# Reading a minibinder interface, one mutant at a time

The starting design is an 85-residue minibinder that lays two helices against the surface loops of its target, basic blue protein from flowering plants (Mesangiospermae).

Target sequence: MAKGRGSASWSARAIVTLMAVSVLLLQADYVQAATYTVGDSGIWTFNAVGWPKGKHFRAGDVLVFNYNPRMHNVVKVDSGSYNNCKTPTGAKPYTSGKDRITLSKGQNFFICNFPNHCESDMKIAVTAV

Starting binder: SKVDELFEENKQLSQEALDAAKAALEKLKDNPEKYDKAKQAQKKQMREAFAKIEAAKNEEELEKAVEQVRKDKEEFEKELEEIVQ

Co-folded model of the target and the binder:
């Protein structure tokens, strides 16, 4: 009676442990955010528009923008503002020079709003699934 | 500070170059080839100016970089006049 329990207990512990480890690994993959440093050189600057090409982003991933805040900033904008390079009234720029911004599911748009910087392709569009 | 003044001067030089480019582009609105040439020159001038400022590692280098950007802006403005002609 108790002996069969001991044997089944070992097999059940192994199954439960494997299932728990599998769940933890799946949750770790789901929860683990990837971090990307923006820019081919790791610097947020002009001609940034091509940087996202060939990358696969997920919601919760983090973008890091490195730059001199005396020369650039980062503004998260909508698709219209991205396309016309206009900062919406009341938008608050990021200005730290090393901004960490978490991606939302769907389209994410970022520009520099210094005069003519966005028009010089200091902008990126990132889709996160 | 002197560093703050130099970065402010760079912002002013950049705006002056942009204003000159806008004026040239308005004159060229009916000439697509010259319009594109002026637009590309403006983008190049901005990138190269900012690259010089970004490369400066101290106040002395920054001062020299801003002086070079000032001279390069004058050459850029001459280039715009030549394109418009």
């Amino acid at each position: 009676m108790a002996k069969g329990r001991g044997s089944a207990s070992w097999s059940a512990r192994a199954i439960v442990t494997l299932m728990a480890v599998s769940v933890l690994l799946l949750q770790a993959d789901y929860v683990q955010a990837a971090t990307y440093t923006v820019g081919d050189s790791g610097i947020w600057t002009f001609n940034a528009v091509g940087w996202p090409k060939g990358k696969h982003f997920r919601a919760g991933d983090v973008l890091v923008f490195n730059y001199n805040p005396r020369m650039h900033n980062v503004v998260k904008v909508d698709s219209g503002s991205y396309n016309n390079c206009k900062t919406p009234t009341g938008a608050k720029p990021y200005t730290s020079g090393k901004d960490r911004i978490t991606l939302s599911k769907g389209q994410n748009f970022f520009i520099c709003n210094f005069p003519n910087h966005c028009e010089s392709d200091m902008k990126i569009a990132v889709t996160a699934v | 500070s002197k560093v703050d003044e130099l970065f402010e001067e760079n912002k002013q030089l950049s705006q002056e170059a942009l204003d000159a480019a806008k004026a040239a582009l308005e004159k060229l609105k009916d000439n697509p080839e010259k319009y594109d040439k002026a637009k590309q020159a403006q983008k190049k001038q901005m990138r190269e100016a900012f690259a010089k400022i970004e490369a400066a590692k101290n106040e002395e280098e920054l001062e020299k970089a801003v002086e070079q950007v000032r001279k390069d802006k004058e050459e850029f403005e001459k280039e715009l006049e030549e394109i418009v002609q």

On binder helix 1, Asp4 and Phe7 meet the target loop around Arg70, while Leu18 rests on the loop containing Pro115. Helix 2 covers target Phe46 and Met71 and forms hydrogen bonds with target His72 and Asn116. Nothing here has been assayed: all structures and effects on binding are a model's predictions.

Each mutant is built on and compared with the current lead, the best design so far.

## 1. p.Glu54Arg

Binder Glu54 lies against target Met71 and hydrogen-bonds to His72. Arginine here yields a binder predicted to grip far less firmly than the start. No reliable pose emerges, perhaps because the longer, positive side chain cannot accept a hydrogen bond from histidine.

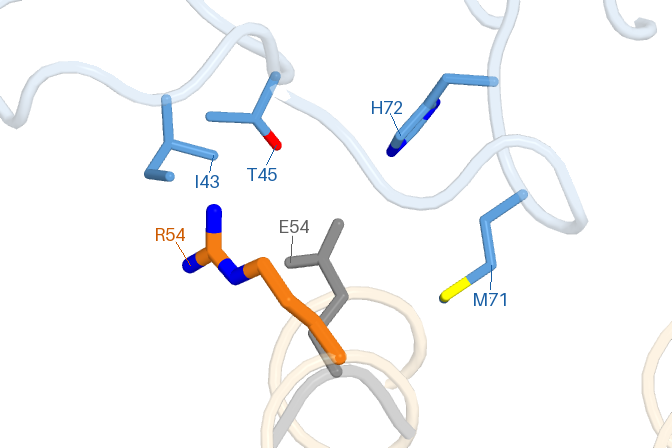
p.Glu54Arg overlaid on the earlier pose, with the old side chain gray, the new one orange, and target Ile43, Thr45, Met71 and His72 blue. Only one of the repeated predictions is pictured each time, with dashes for its possible hydrogen bonds; the text follows the consensus of the predictions, so the two can differ.

## 2. p.Asp4Ile

Binder Asp4 forms a salt bridge with target Arg70. Isoleucine is worth a look here, because it severely impairs predicted binding. The binder's placement becomes uncertain, probably because a hydrocarbon offers arginine no countercharge.

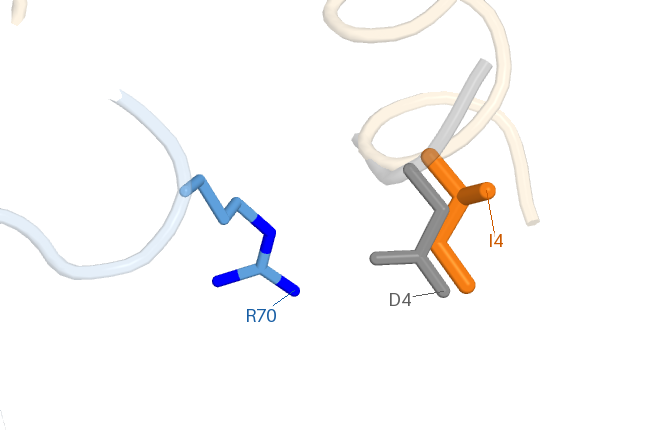
p.Asp4Ile overlaid on the earlier pose, beside target Arg70.

## 3. p.Lys11Glu

Binder Lys11 has no consistent contact with the target. Reversing its charge badly hurts modelled binding and leaves no dependable pose. The contacts do not explain why.

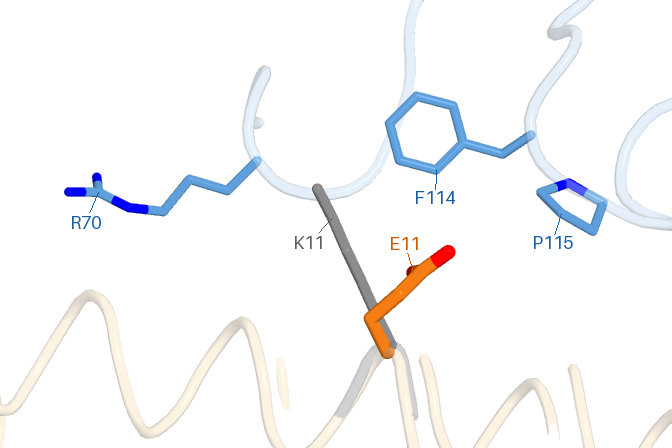
p.Lys11Glu overlaid on the earlier pose, with target Arg70, Phe114 and Pro115.

## 4. p.Phe7Pro

Binder Phe7 rests against target Asn68, Arg70 and Met71. With proline, predicted binding is far worse than that of the current lead, and no convincing complex forms. Proline lacks a backbone amide hydrogen and likely distorts helix 1.

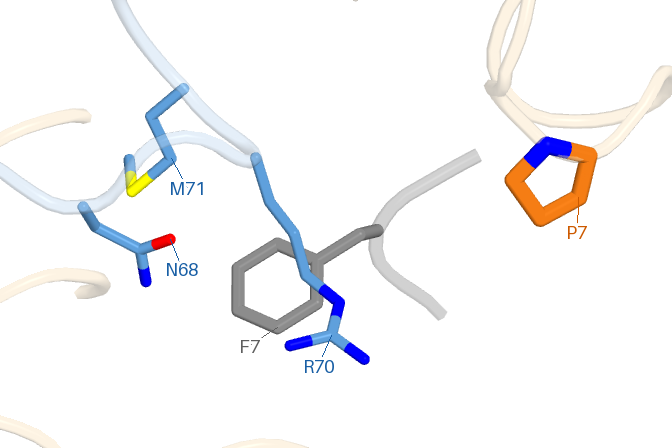
p.Phe7Pro overlaid on the earlier pose, with target Asn68, Arg70 and Met71.

## 5. p.Asp4Leu and p.Leu18Met

Binder Asp4 pairs with target Arg70, and Leu18 touches target Pro115 and Asn116. Incorporating both mutations is expected to reduce affinity sharply, and the pose is unresolved. Losing the salt bridge could be enough, so methionine's own effect is unknown.

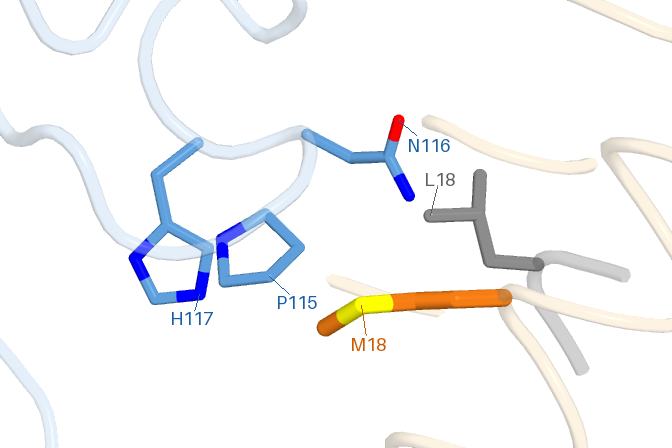
p.Leu18Met with target Pro115, Asn116 and His117.

## 6. p.Phe7Val

Valine replaces the binder ring that covers target Asn68, Arg70 and Met71. The predicted verdict is an improvement, and this mutant becomes the current lead.

Val7 only grazes Arg70 and Met71, but binder Lys11 now meets target Phe114, and binder Ser14 and Gln15 reach target Pro115. Binder Leu18, Phe50 and Glu54 lose their respective contacts with target Pro115, His117 and Met71. In this background, the smaller side chain may let helix 1 settle differently.

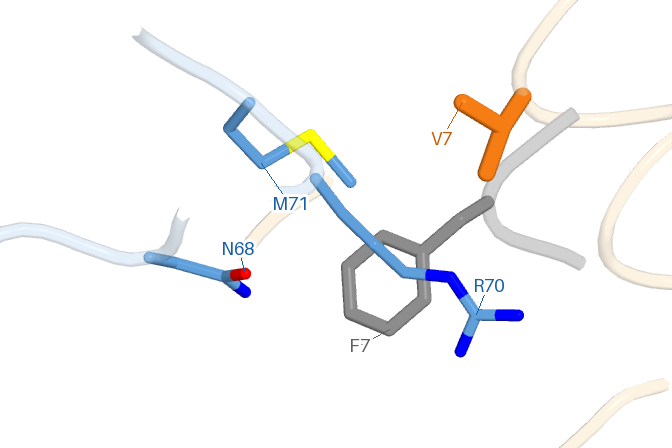
p.Phe7Val with target Asn68, Arg70 and Met71.

## 7. p.Val7Gln

Binder Val7 brushes target Arg70 and Met71. Glutamine yields a binder predicted to hold less firmly than the current lead. Gln7 skims only Arg70, while binder Phe50 regains target His117 and binder Lys43 stops packing against target Asp121. A polar amide may be a poor neighbor for the target's methionine.

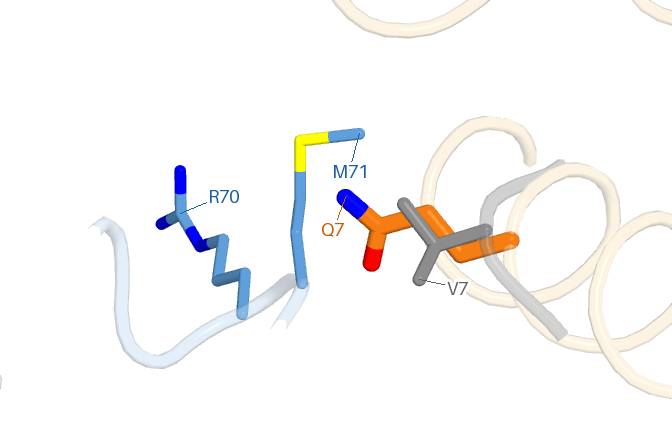
p.Val7Gln with target Arg70 and Met71.

## 8. p.Leu18Arg

Binder Leu18 now sits against target Asn116 and Glu119. The arginine mutant deserves attention because it greatly weakens computed binding. No trustworthy pose remains despite the nearby glutamate, suggesting that a long, charged side chain fits this spot poorly.

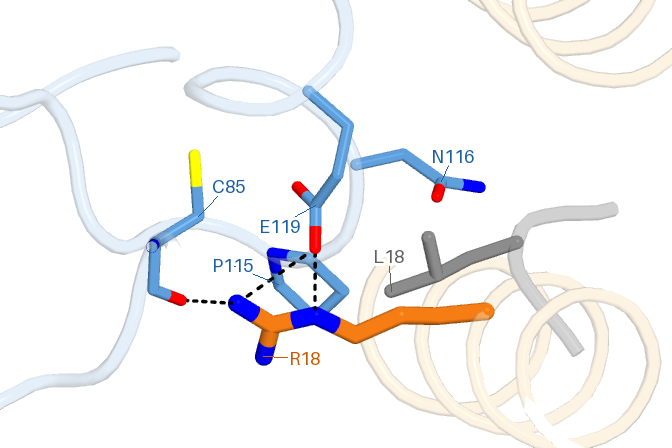
p.Leu18Arg with target Cys85, Pro115, Asn116 and Glu119.

## 9. p.Ile53Asp

Binder Ile53 leans on target Met71. The change to aspartate severely hurts predicted binding, leaving the binder without a clear placement. Burying a charge against a nonpolar side chain is the likely cost.

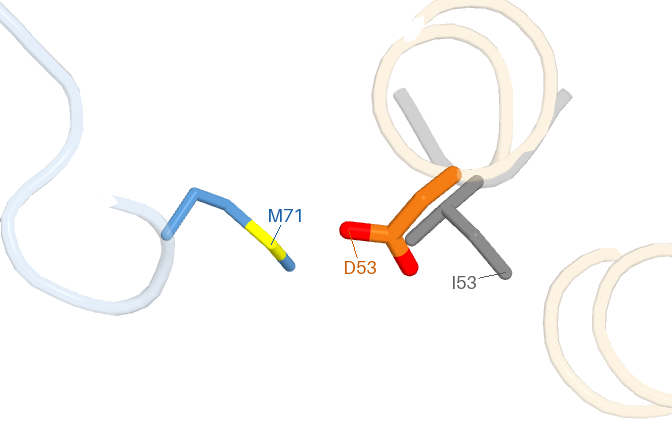
p.Ile53Asp overlaid on the earlier pose, beside target Met71.

## 10. p.Asp4Ala

Alanine removes the binder carboxylate that pairs with target Arg70. Modelled binding is far worse than the current lead's, with no reliable pose. Small and bulky nonpolar replacements both fare badly, which points to the lost charge more than to crowding.

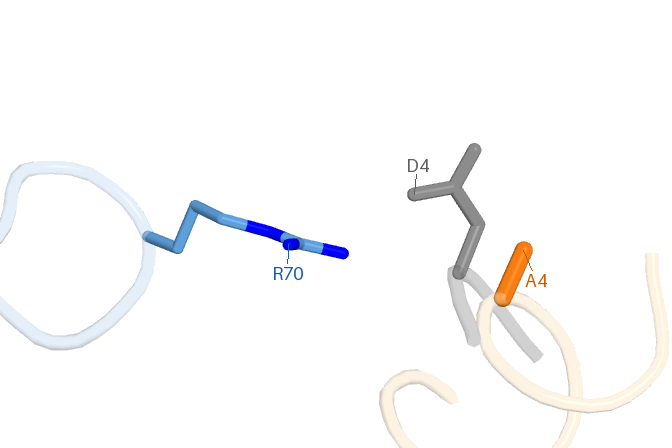
p.Asp4Ala beside target Arg70.

## 11. p.Lys11Met

In the current lead, binder Lys11 lies against target Phe114. Incorporating methionine is predicted to reduce affinity. Met11 keeps that contact, and binder Leu18 regains target Pro115, so lost packing is no explanation. Alongside the glutamate result, this suggests a preference for positive charge here.

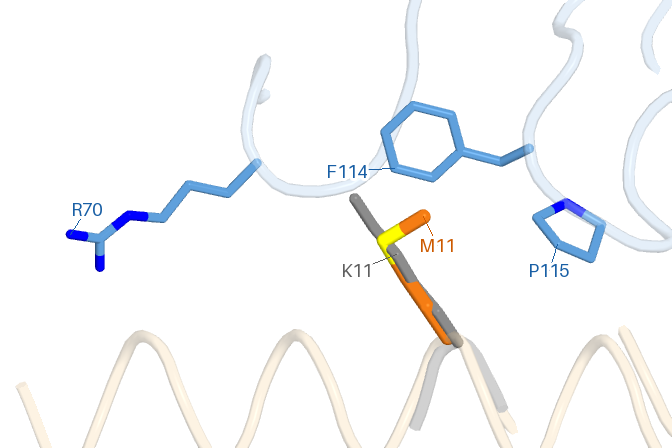
p.Lys11Met with target Arg70, Phe114 and Pro115.

## 12. p.Lys22Asn

Binder Lys22 makes only glancing contact with target Glu119. For asparagine, the prediction amounts to a large setback.

Asn22 has no stable target partner, and binder Lys11, Ser14 and Gln15 lose their packing against target Phe114 and Pro115. Instead, binder Lys11 hydrogen-bonds to the backbone of target Arg70, Glu54 bonds to target His72, and Phe50 touches target His117. Lysine's attraction to Glu119 may help position helix 1.

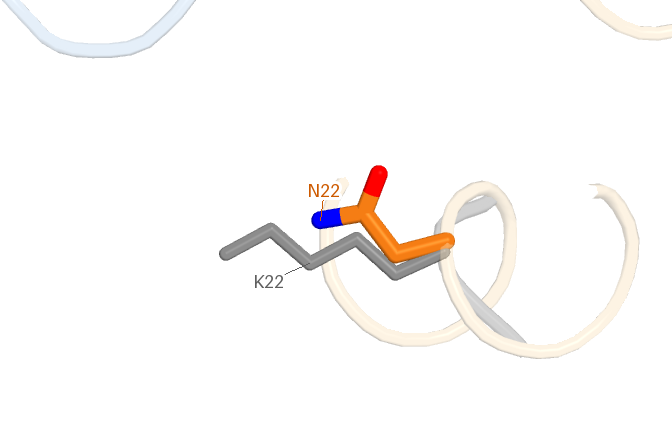
p.Lys22Asn with the old binder overlaid on the new pose and no target residue close enough to draw.

## 13. p.Met46Ala and p.Ile53Val

Binder Met46 contacts target Phe46, Asn116, His117 and Ser120, while Ile53 contacts target Met71. Shortening both yields a binder predicted to grip more firmly, and it becomes the current lead, carrying Val7 along.

Ala46 keeps only Asn116, and Val53 retains Met71. Binder Gln45 and Glu54 gain hydrogen bonds to target Asn116 and Asn68, respectively. Binder Leu18 regains target Pro115, while Lys43 loses its packing against target Asp121. Less bulk may let helix 2 seat better, though neither mutation can be credited alone.

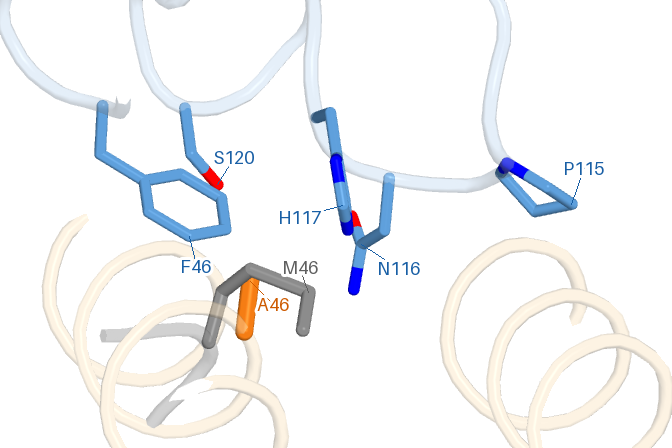
p.Met46Ala with target Phe46, Pro115, Asn116, His117 and Ser120.

## 14. p.Phe50Ala

Binder Phe50 spans target Phe46, Met71 and His72. Alanine merits a look because it leaves predicted binding about the same, and the current lead keeps Phe50.

Ala50 touches only target Phe46, which binder Ala46 now also reaches. Binder Glu54 settles against target Met71 and moves its hydrogen bond from target Asn68 to His72. These adjustments may compensate for the missing ring.

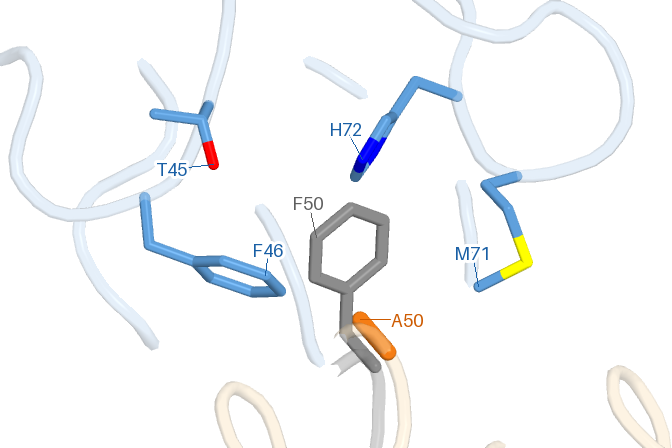
p.Phe50Ala with target Thr45, Phe46, Met71 and His72.

## 15. p.Gln42Leu and p.Phe50Met

Binder Gln42 hydrogen-bonds to target Asn116, and Phe50 covers target Phe46, Met71 and His72. The double change greatly hurts modelled binding, and no credible pose results. Since position 50 tolerates alanine, the lost hydrogen bond is the likelier cause, though methionine may contribute.

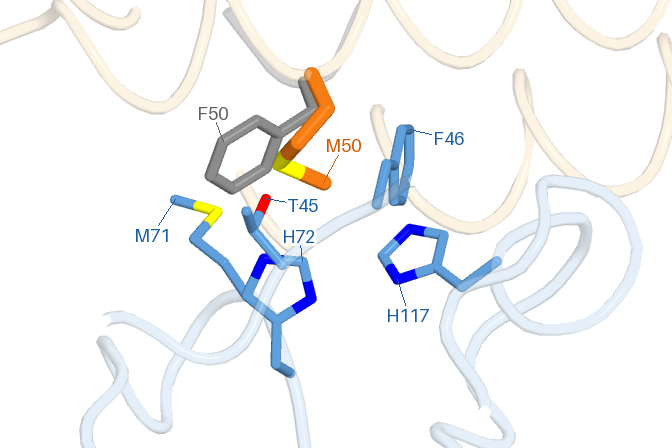
p.Phe50Met with target Thr45, Phe46, Met71, His72 and His117.

## 16. p.Lys39Phe and p.Ala46Met

Binder Lys39 donates a hydrogen bond to the backbone of target Glu119, and Ala46 touches target Asn116. After both mutations, predicted binding is far worse than the current lead's, and the pose is uncertain. Phenylalanine cannot supply that bond, and methionine restores bulk, so either or both could be responsible.

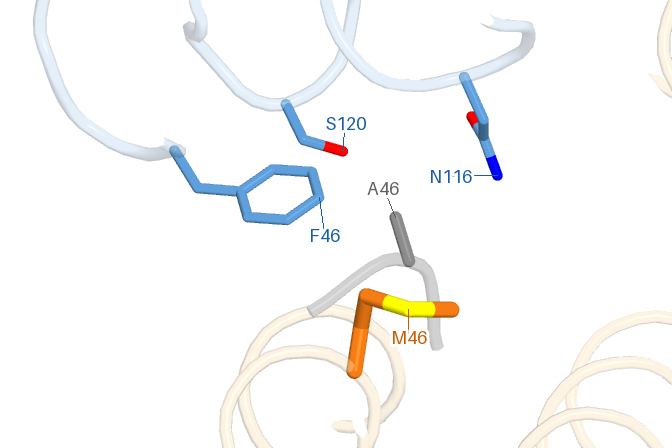
p.Ala46Met overlaid on the earlier pose, with target Phe46, Asn116 and Ser120.

## 17. p.Val7Phe

Binder Val7 now just brushes target Arg70. Restoring phenylalanine is expected to boost affinity, making this mutant the current lead. The ring lies against target Arg70 and Met71. Valine is preferred in the starting background, so the reversal suggests that the trimmed helix 2 lets the binder accommodate the ring better.

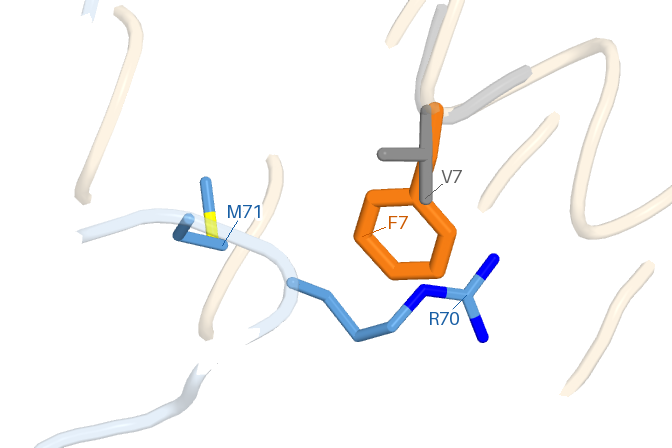
p.Val7Phe with target Arg70 and Met71.

## What this target wants from a binder

The best design overall is mutant 17: SKVDELFEENKQLSQEALDAAKAALEKLKDNPEKYDKAKQAQKKQAREAFAKVEAAKNEEELEKAVEQVRKDKEEFEKELEEIVQ

It differs from the start only by p.Met46Ala and p.Ile53Val, yet is predicted to bind far better, with a confidently modelled interface.

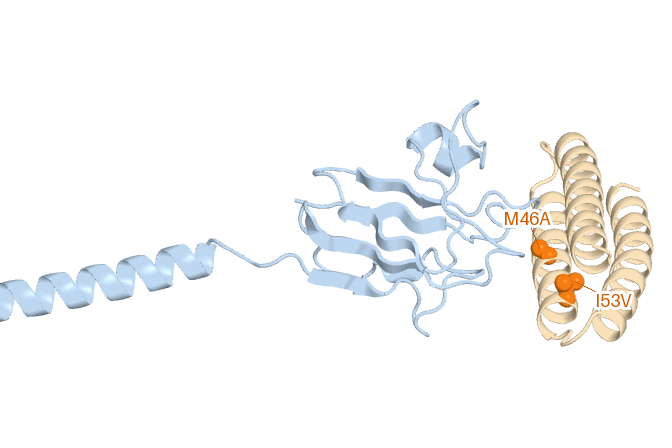
The final complex, with the target pale blue, the binder pale orange, and side chains that differ from the start as orange spheres.

On binder helix 1, the predictions favor aspartate at position 4 to pair with target Arg70, and a nonpolar residue at 7, preferably phenylalanine once helix 2 is trimmed. Binder Lys11, Ser14, Gln15 and Leu18 line the target loop from Phe114 to Glu119, and Lys22 is worth keeping despite its slight contact.

On helix 2, they favor the compact nonpolar pair Ala46 and Val53, facing target Asn116 and Met71. Polar side chains surround them: binder Gln42 and Gln45 hydrogen-bond to target Asn116, Glu54 bonds to target Asn68, and Lys43 forms a salt bridge with target Asp121. Binder Arg47 and Phe50 cover target Phe46, although the ring at 50 appears dispensable.

The predictions argue against removing the charge at binder position 4, placing proline or glutamine at 7, introducing charge at 18 or 53, or reversing it at 11 or 54. They also favor judging side-chain size in context, since the best fit on one helix can depend on the bulk of the other.